# Design review: a nanobody against a tail fiber protein

A methionine on a strand of the target, a tail fiber protein, is the landmark of this site: every CDR loop of the starting nanobody reaches it. All structures and outcomes here are computed, and none is confirmed by experiment.

Target sequence: MAEYGISTWDANGKYNNYGIKPSVVVGMFSLSTGQVSGSYTFNVPSGYKLSYAISLDEGSSAGDRRKITISGNKITISNAGSSIGADIWPTTKCDVVVFLETA

Starting nanobody: DVQLVESGGGLVQPGGSLRLSCAASGFTFSDYYMGWFRQAPGKEREFIGAISRSGRIAFYAVSEWGRFTISRDNSKNTLYLQMNSLRPEDTAVYYCAATTSPYLPGEEYYDYWGQGTLVTVSS

A model of the two together, with the target as the first chain:
């Protein structure tokens, strides 16, 4: 499986890689302002698991928050209401890169 | 009438730099993930990298990471590829491509393609 370098930039265009190492990237997707639903399925070879990194856009969010959940080969976006916690994000427009880690 | 048009190709010496552009029309540019591919003579088309709809996340084939930078300007409907430290092995036709699909490294996931621009790296 090919590894890829991941680069990120903040809302001001400044590079901010945050120490991400070369990774097996399997895709990217974006979420709209206010989006609290979605389902994305990836090919996950034996011995690997999905992981993600997120880059939030500058700007508006809706009132509710969203949760990003990984189960097997699937990433699901759900409504988290006012909850705060791991994998719970403001509903700001964002980009998500999806990569594999060893399980 | 979707159209992607690459430009900026040409002859450059080893160690040089070149900036490619890809002008998009016929679709809402900011709704699409964009990718760069290249095809050297006698070789299969290979993935160089892809960029998110906002331009805030990009990923690259490891051999080009650090030398090549993908960027986009959604106000100008234009995708860019900055290539530094060019080598003769970078000689190829370079293609931009567009998709709404989240599965980005494979060419089979891209819906629209440009006709390509030739980059020749030679002394």
């Amino acid at each position: 499986m090919a590894e890829y370098g991941i680069s990120t930039w903040d809302a001001n265009g400044k590079y901010n890689n945050y120490g991400i190492k070369p990774s097996v990237v399997v895709g990217m997707f974006s979420l709209s302002t206010g989006q609290v639903s979605g389902s994305y399925t990836f090919n996950v070879p034996s011995g690997y698991k999905l992981s993600y990194a997120i880059s939030l856009d500058e700007g508006s969010s809706a009132g509710d928050r969203r949760k990003i959940t990984i189960s097997g080969n699937k990433i699901t976006i759900s409504n988290a209401g006012s909850s705060i916690g791991a994998d719970i994000w403001p509903t700001t427009k964002c980009d998500v890169v999806v990569f594999l880690e060893t399980a | 009438d979707v159209q992607l048009v690459e430009s900026g190709g040409g002859l450059v010496q080893p160690g040089g730099s070149l900036r490619l552009s890809c002008a998009a029309s016929g679709f809402t540019f900011s709704d699409y993930y964009m990718g760069w591919f290249r095809q050297a003579p006698g070789k299969e088309r290979e993935f160089i990298g892809a960029i998110s709809r906002s331009g805030r996340i990009a990923f690259y084939a490891v051999s080009e990471w650090g030398r090549f930078t993908i960027s986009r300007d959604n106000s100008k409907n234009t995708l860019y590829l900055q290539m530094n430290s060019l080598r003769p092995e970078d000689t190829a036709v370079y293609y931009c491509a567009a998709t709404t699909s989240p599965y980005l490294p494979g060419e089979e996931y891209y819906d629209y393609w440009g006709q390509g621009t030739l980059v020749t790296v030679s002394s």

Numbering is sequential along each chain and follows no antibody scheme. Residues belong to the binder unless marked as the target's.

Tyr33 in CDR1, Ser52, Ile57 and Phe59 in CDR2, and Leu104 in CDR3 surround that methionine, target Met28. Alongside, Arg56, Ala58 and Tyr60 pair backbone to backbone with target Trp9, Ser7 and Gly5. Each step is compared with the working design, the best version up to that point.

## Step 1: p.Leu104Tyr

Predicted binding under p.Leu104Tyr is preserved. In CDR3, leucine rests against target Met28, whereas tyrosine meets target Val26, and neighbouring Tyr103 loses touch with target Phe42. The changes in packing appear to cancel out, and Leu104 stays.

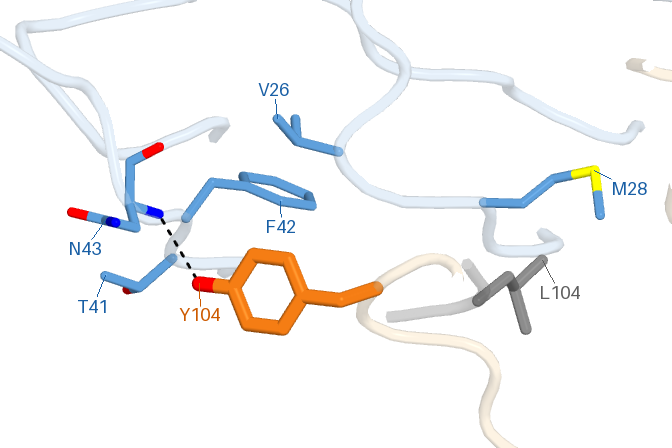
p.Leu104Tyr, with the old side chain gray, the new one orange and target residues, including Val26, Met28 and Phe42, blue. Dashes in these pictures mark polar contacts in a single prediction; the discussion ignores those that don't recur across predictions.

## Step 2: p.Pro105Asn

Due to p.Pro105Asn, the modelled interaction is undermined. This CDR3 proline lies against target Tyr4, and with asparagine no reliable pose emerges. A polar amide may be a poor partner for the aromatic ring. The mutation is dropped.

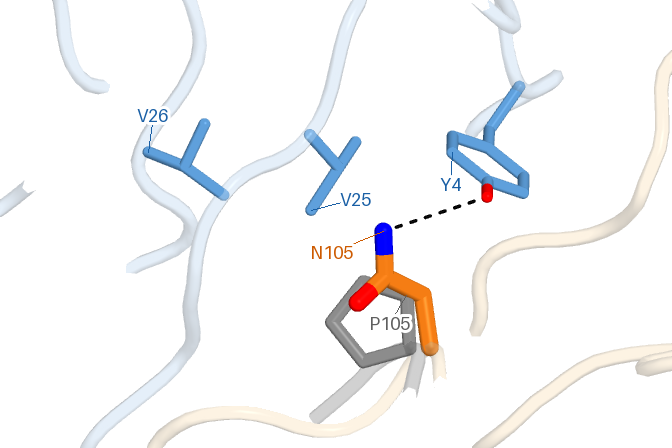
p.Pro105Asn beside target Tyr4, Val25 and Val26.

## Step 3: p.Ile51Lys

Relative to the working design, p.Ile51Lys is predicted to be highly detrimental to binding. Ile51 in CDR2 only grazes target Met28, yet the lysine variant cannot be placed with confidence. The isoleucine may support the loop from within, where a charge would be costly. It is retained.

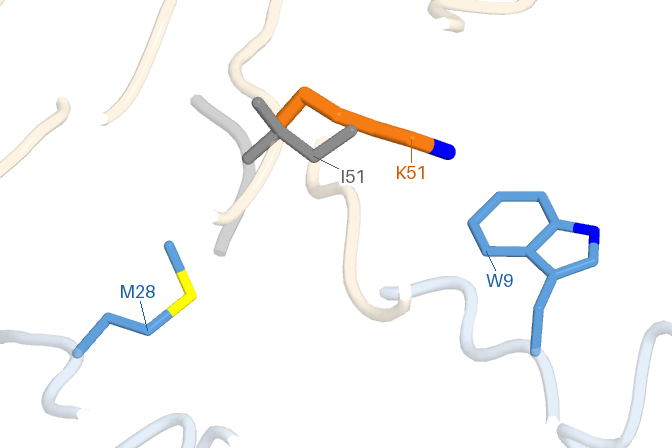
p.Ile51Lys with target Trp9 and Met28.

## Step 4: p.Pro105Ile

The p.Pro105Ile mutant is classed, by prediction, as strongly affinity-enhancing. Isoleucine keeps proline's contact with target Tyr4 and extends to target Val25. Fuller coverage of this hydrophobic patch seems to outweigh losses elsewhere: Tyr33 leaves target Met28, Arg56 leaves target Asp10, and Arg53 gives up its hydrogen bond to target Ser30. Ile105 joins the working design.

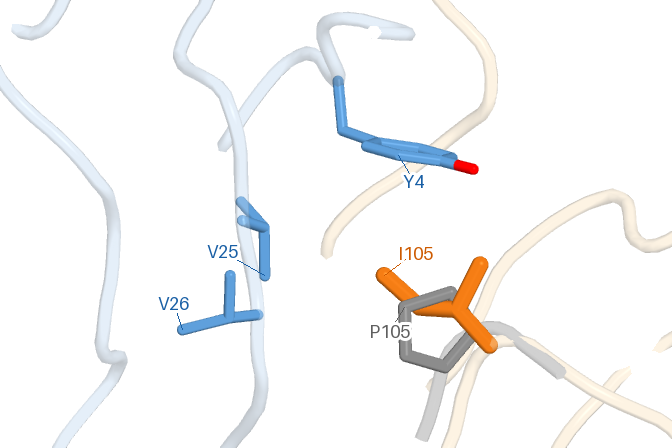
p.Pro105Ile beside target Tyr4, Val25 and Val26.

## Step 5: p.Gly55Trp + p.Arg56Val

With p.Gly55Trp + p.Arg56Val included, the binder is expected to fall far short of the working design. In CDR2, Gly55 brushes target Trp9, while Arg56 pairs with that residue's backbone, touches target Ala11 and forms a salt bridge with target Asp57. The variant has no dependable pose. Lost charge or a crowded turn could be responsible, but the effects cannot be separated. Neither mutation is kept.

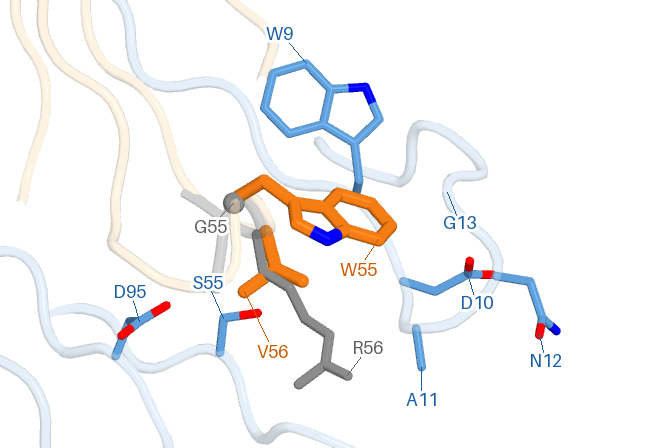
p.Gly55Trp + p.Arg56Val near target Trp9, Asp10, Ala11 and Asp95.

## Step 6: p.Tyr103Arg

By prediction, p.Tyr103Arg leaves the binder holding the target less tightly. At this CDR3 position, both residues hydrogen-bond to the backbone of target Thr41 and touch target Phe42. Arginine even adds a bond to target Thr41, while Pro102 gains target Phe42 and Ile105 gains target Val26. The contacts do not explain the decline, and Tyr103 stays.

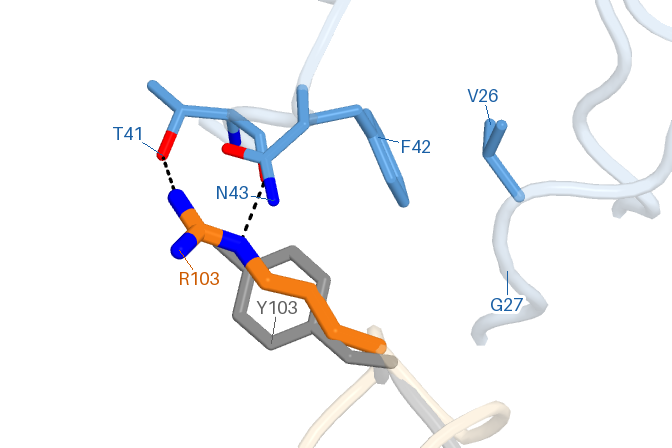
p.Tyr103Arg with target Val26, Gly27, Thr41 and Phe42.

## Step 7: p.Phe59Asn

Computed binding under p.Phe59Asn is severely impaired. The CDR2 phenylalanine nestles among target Tyr4, Ile6, Val25 and Met28, and the asparagine variant finds no convincing placement. A small polar group probably cannot fill this hydrophobic hollow, so Phe59 remains.

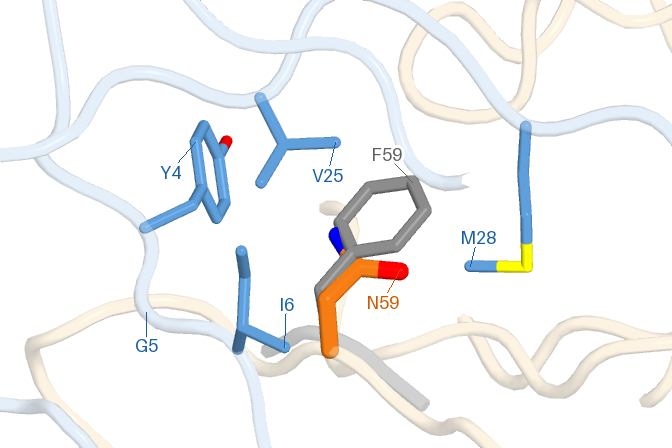
p.Phe59Asn among target Tyr4, Ile6, Val25 and Met28.

## Step 8: p.Ile57Arg

Due to p.Ile57Arg, the predicted interaction is badly undermined. Ile57 in CDR2 fits against target Thr8, Met28, Ser55, Asp95 and Val97. Arginine leaves the pose uncertain, plausibly because the space is too confined for a long, charged side chain despite the nearby aspartate. Ile57 stays.

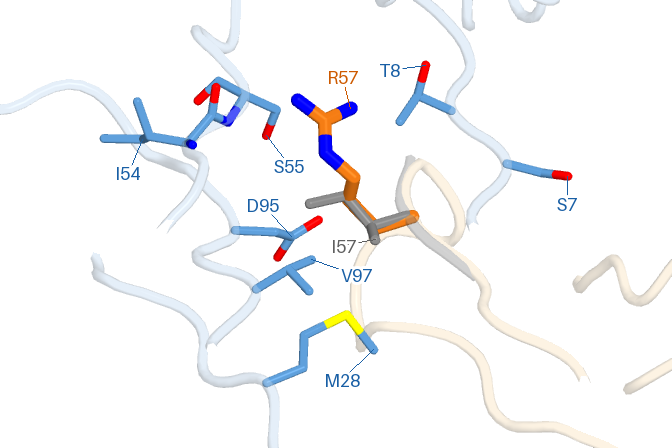
p.Ile57Arg among target Thr8, Met28, Ser55, Asp95 and Val97.

## Step 9: p.Leu104Ile

Against the working design, p.Leu104Ile is predicted to be very harmful to binding. Both isomers touch target Met28, and Tyr33 even regains its contact there, so the contacts offer no explanation. Branching next to the backbone might strain CDR3. Leucine is kept.

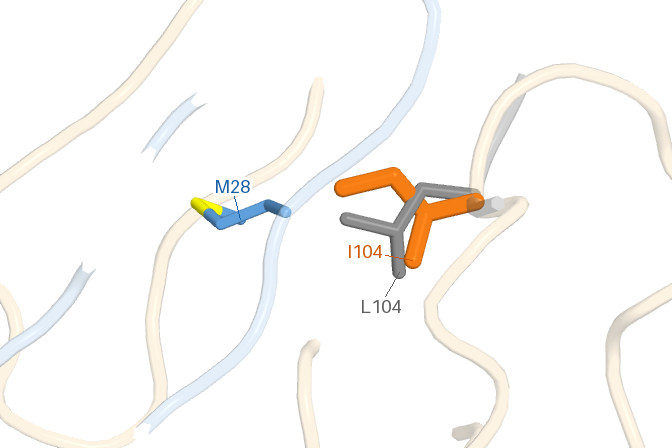
p.Leu104Ile beside target Met28.

## Step 10: p.Tyr33His

The computed classification of p.Tyr33His is affinity-enhancing. In CDR1, tyrosine lies on target Phe29 and hydrogen-bonds to the backbone of target Ser30. Histidine keeps the former contact, bonds instead to the backbone of target Met28 and packs against that residue. Ile57 also picks up target Val96, and Leu104 target Gly27, suggesting that the smaller ring lets the loops settle closer. His33 is carried forward.

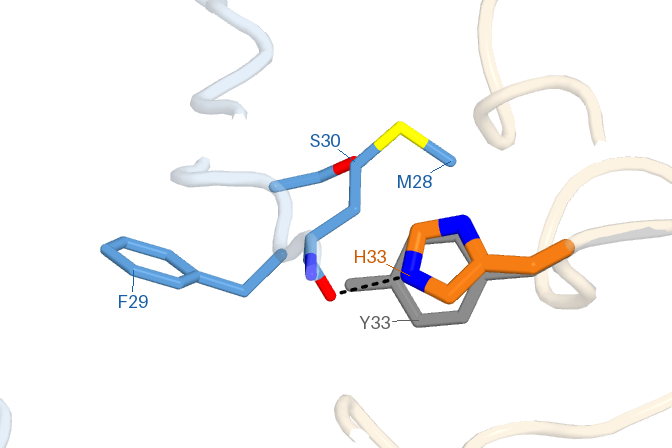
p.Tyr33His with target Met28, Phe29 and Ser30.

## Step 11: p.Ala58Tyr + p.Leu104Trp

As long as it carries p.Ala58Tyr + p.Leu104Trp, the binder is expected to trail the working design by a wide margin. Ala58 in CDR2 pairs with the backbone of target Ser7 and touches target Trp9, while Leu104 covers target Gly27 and Met28. No trustworthy pose results from the change. Either large ring might crowd the interface, and both mutations are discarded.

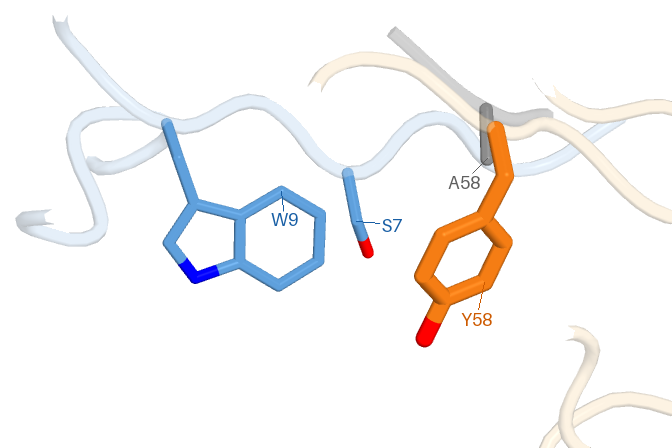
p.Ala58Tyr beside target Ser7 and Trp9.

## Step 12: p.Ser54His + p.Thr100Ala

As modelled, p.Ser54His + p.Thr100Ala leaves the binder holding the target more tightly. Ser54 in CDR2 offers just a hydrogen bond to target Asp95. Histidine bonds to the backbone of target Leu31 and lies across target Lys93, Cys94 and Asp95, and the backbones of His54, Gly55 and Arg56 now bond to that aspartate. Arg56 also loses packing against target Asp57 and nears the like charge of target Lys93.

Position 100 in CDR3 makes no lasting target contact with either residue. Histidine is thus the more visible change, but neither mutation is tested alone. Both enter the working design.

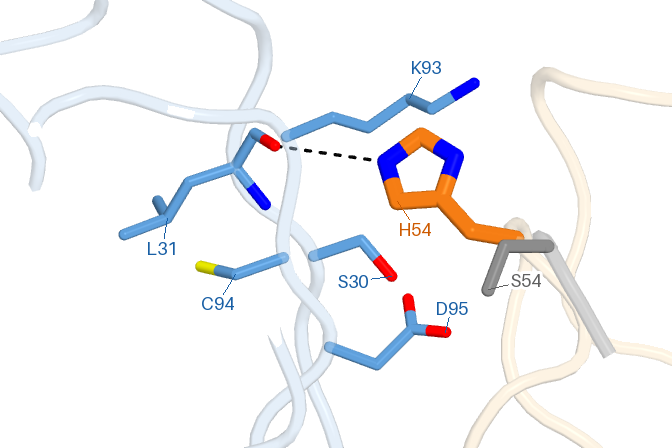
p.Ser54His with target Leu31, Lys93, Cys94 and Asp95.

## Step 13: p.Ala58His

Predicted binding under p.Ala58His is greatly impaired. Histidine keeps alanine's backbone pairing with target Ser7 and its contact with target Trp9. Arg56 meanwhile bonds to the backbone of target Asp10, packs against target Asp57 and escapes the charge of target Lys93. These contacts do not account for the drop, though bulk may be unwelcome beside the tryptophan. Ala58 stays.

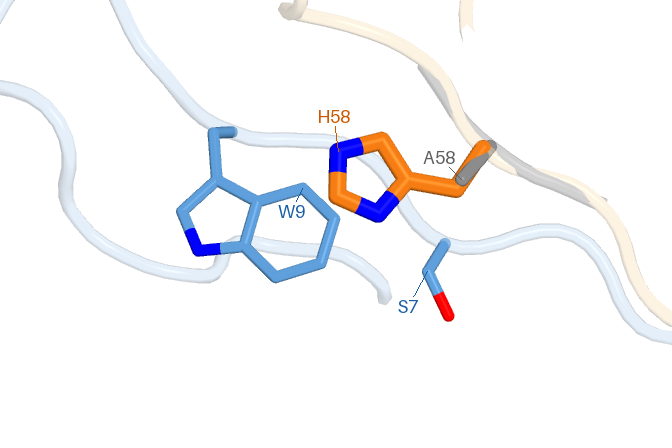
p.Ala58His beside target Ser7 and Trp9.

## Step 14: p.Ser52Asp

Due to p.Ser52Asp, the computed interaction is sharply weakened. Ser52 in CDR2 sits against target Met28 and hydrogen-bonds to target Asp95. The aspartate variant has no well-defined pose, probably because the carboxylates would repel each other. Serine is retained.

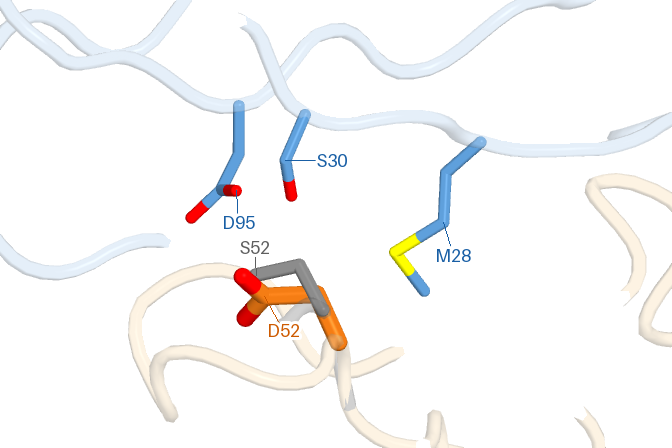
p.Ser52Asp with target Met28, Ser30 and Asp95.

## Step 15: p.Arg53Tyr

Relative to the working design, p.Arg53Tyr is expected to be strongly detrimental to binding. Both side chains lean from CDR2 onto target Ser30, so the contacts leave the cause open. Positive charge or flexibility may matter here, and Arg53 remains.

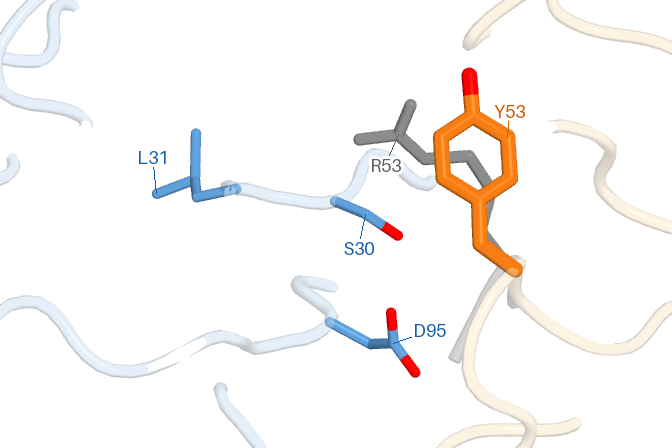
p.Arg53Tyr near target Ser30, Leu31 and Asp95.

## Step 16: p.Arg53Lys

The p.Arg53Lys mutant is predicted to be affinity-neutral. Lysine touches target Ser30 as arginine does, consistent with a long, flexible cation being sufficient. The working design is unchanged.

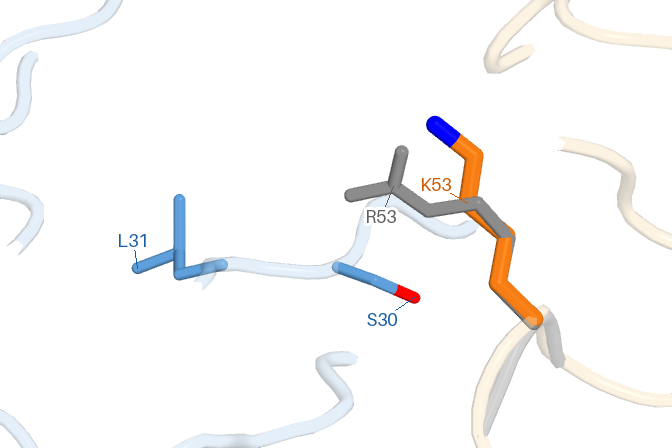
p.Arg53Lys near target Ser30 and Leu31.

## Step 17: p.Tyr103Arg

With p.Tyr103Arg included, the binder is expected to track the working design closely. Arginine preserves tyrosine's bond to the backbone of target Thr41 and its contact with target Phe42. Ile105 gains target Val26, and Arg56 loses target Ser55. The same mutation is unfavorable in step 6, so its effect seems to depend on the rest of the sequence. Tyr103 stays.

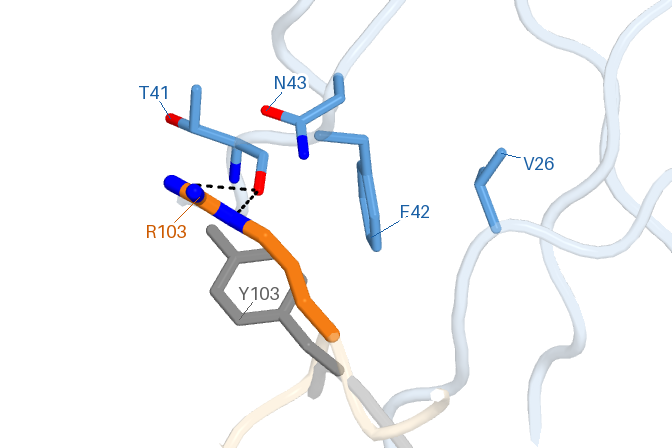
p.Tyr103Arg with target Val26, Thr41 and Phe42.

## Final design: p.Tyr33His + p.Ser54His + p.Thr100Ala + p.Pro105Ile

The best design overall combines the mutations of steps 4, 10 and 12. Its interface is confidently modelled, and it is predicted to bind far better than the starting nanobody.

Final sequence: DVQLVESGGGLVQPGGSLRLSCAASGFTFSDYHMGWFRQAPGKEREFIGAISRHGRIAFYAVSEWGRFTISRDNSKNTLYLQMNSLRPEDTAVYYCAATASPYLIGEEYYDYWGQGTLVTVSS

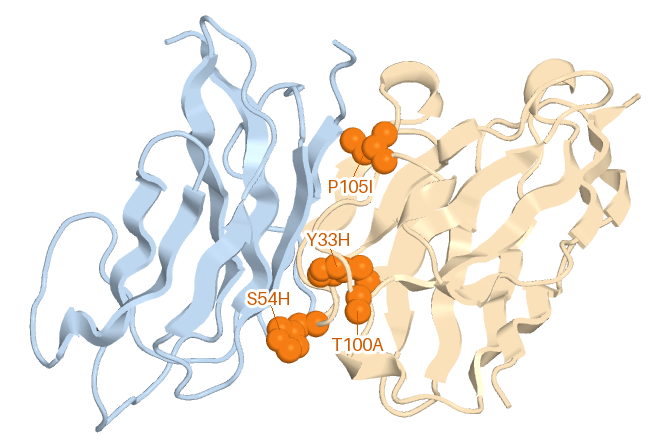
The final complex, with the target pale blue, the binder pale orange and the side chains of p.Tyr33His + p.Ser54His + p.Thr100Ala + p.Pro105Ile as orange spheres.

## What this target wants from a binder

The predictions favor a binder that pairs its backbone with the target strand from Gly5 to Trp9 and sets hydrophobic Ile57 and Phe59 against target Met28. Around that core they favor histidine at 33 and a nonpolar side chain at 105 that reaches both target Tyr4 and Val25. Near target Asp95 they prefer a small, neutral hydrogen-bonding residue at 52 and histidine at 54, the latter tested only alongside Ala100. Arginine or lysine serves at 53, and leucine or tyrosine at 104.

The predictions argue against charge at 51 or 57, an acid at 52, and asparagine at 59 or 105. They also disfavor rings at 53 or 58, isoleucine at 104, and exchanging Gly55 and Arg56 together for tryptophan and valine. Arginine at 103 is at best neutral even though it brings extra contacts, so a longer list of contacts need not mean tighter predicted binding.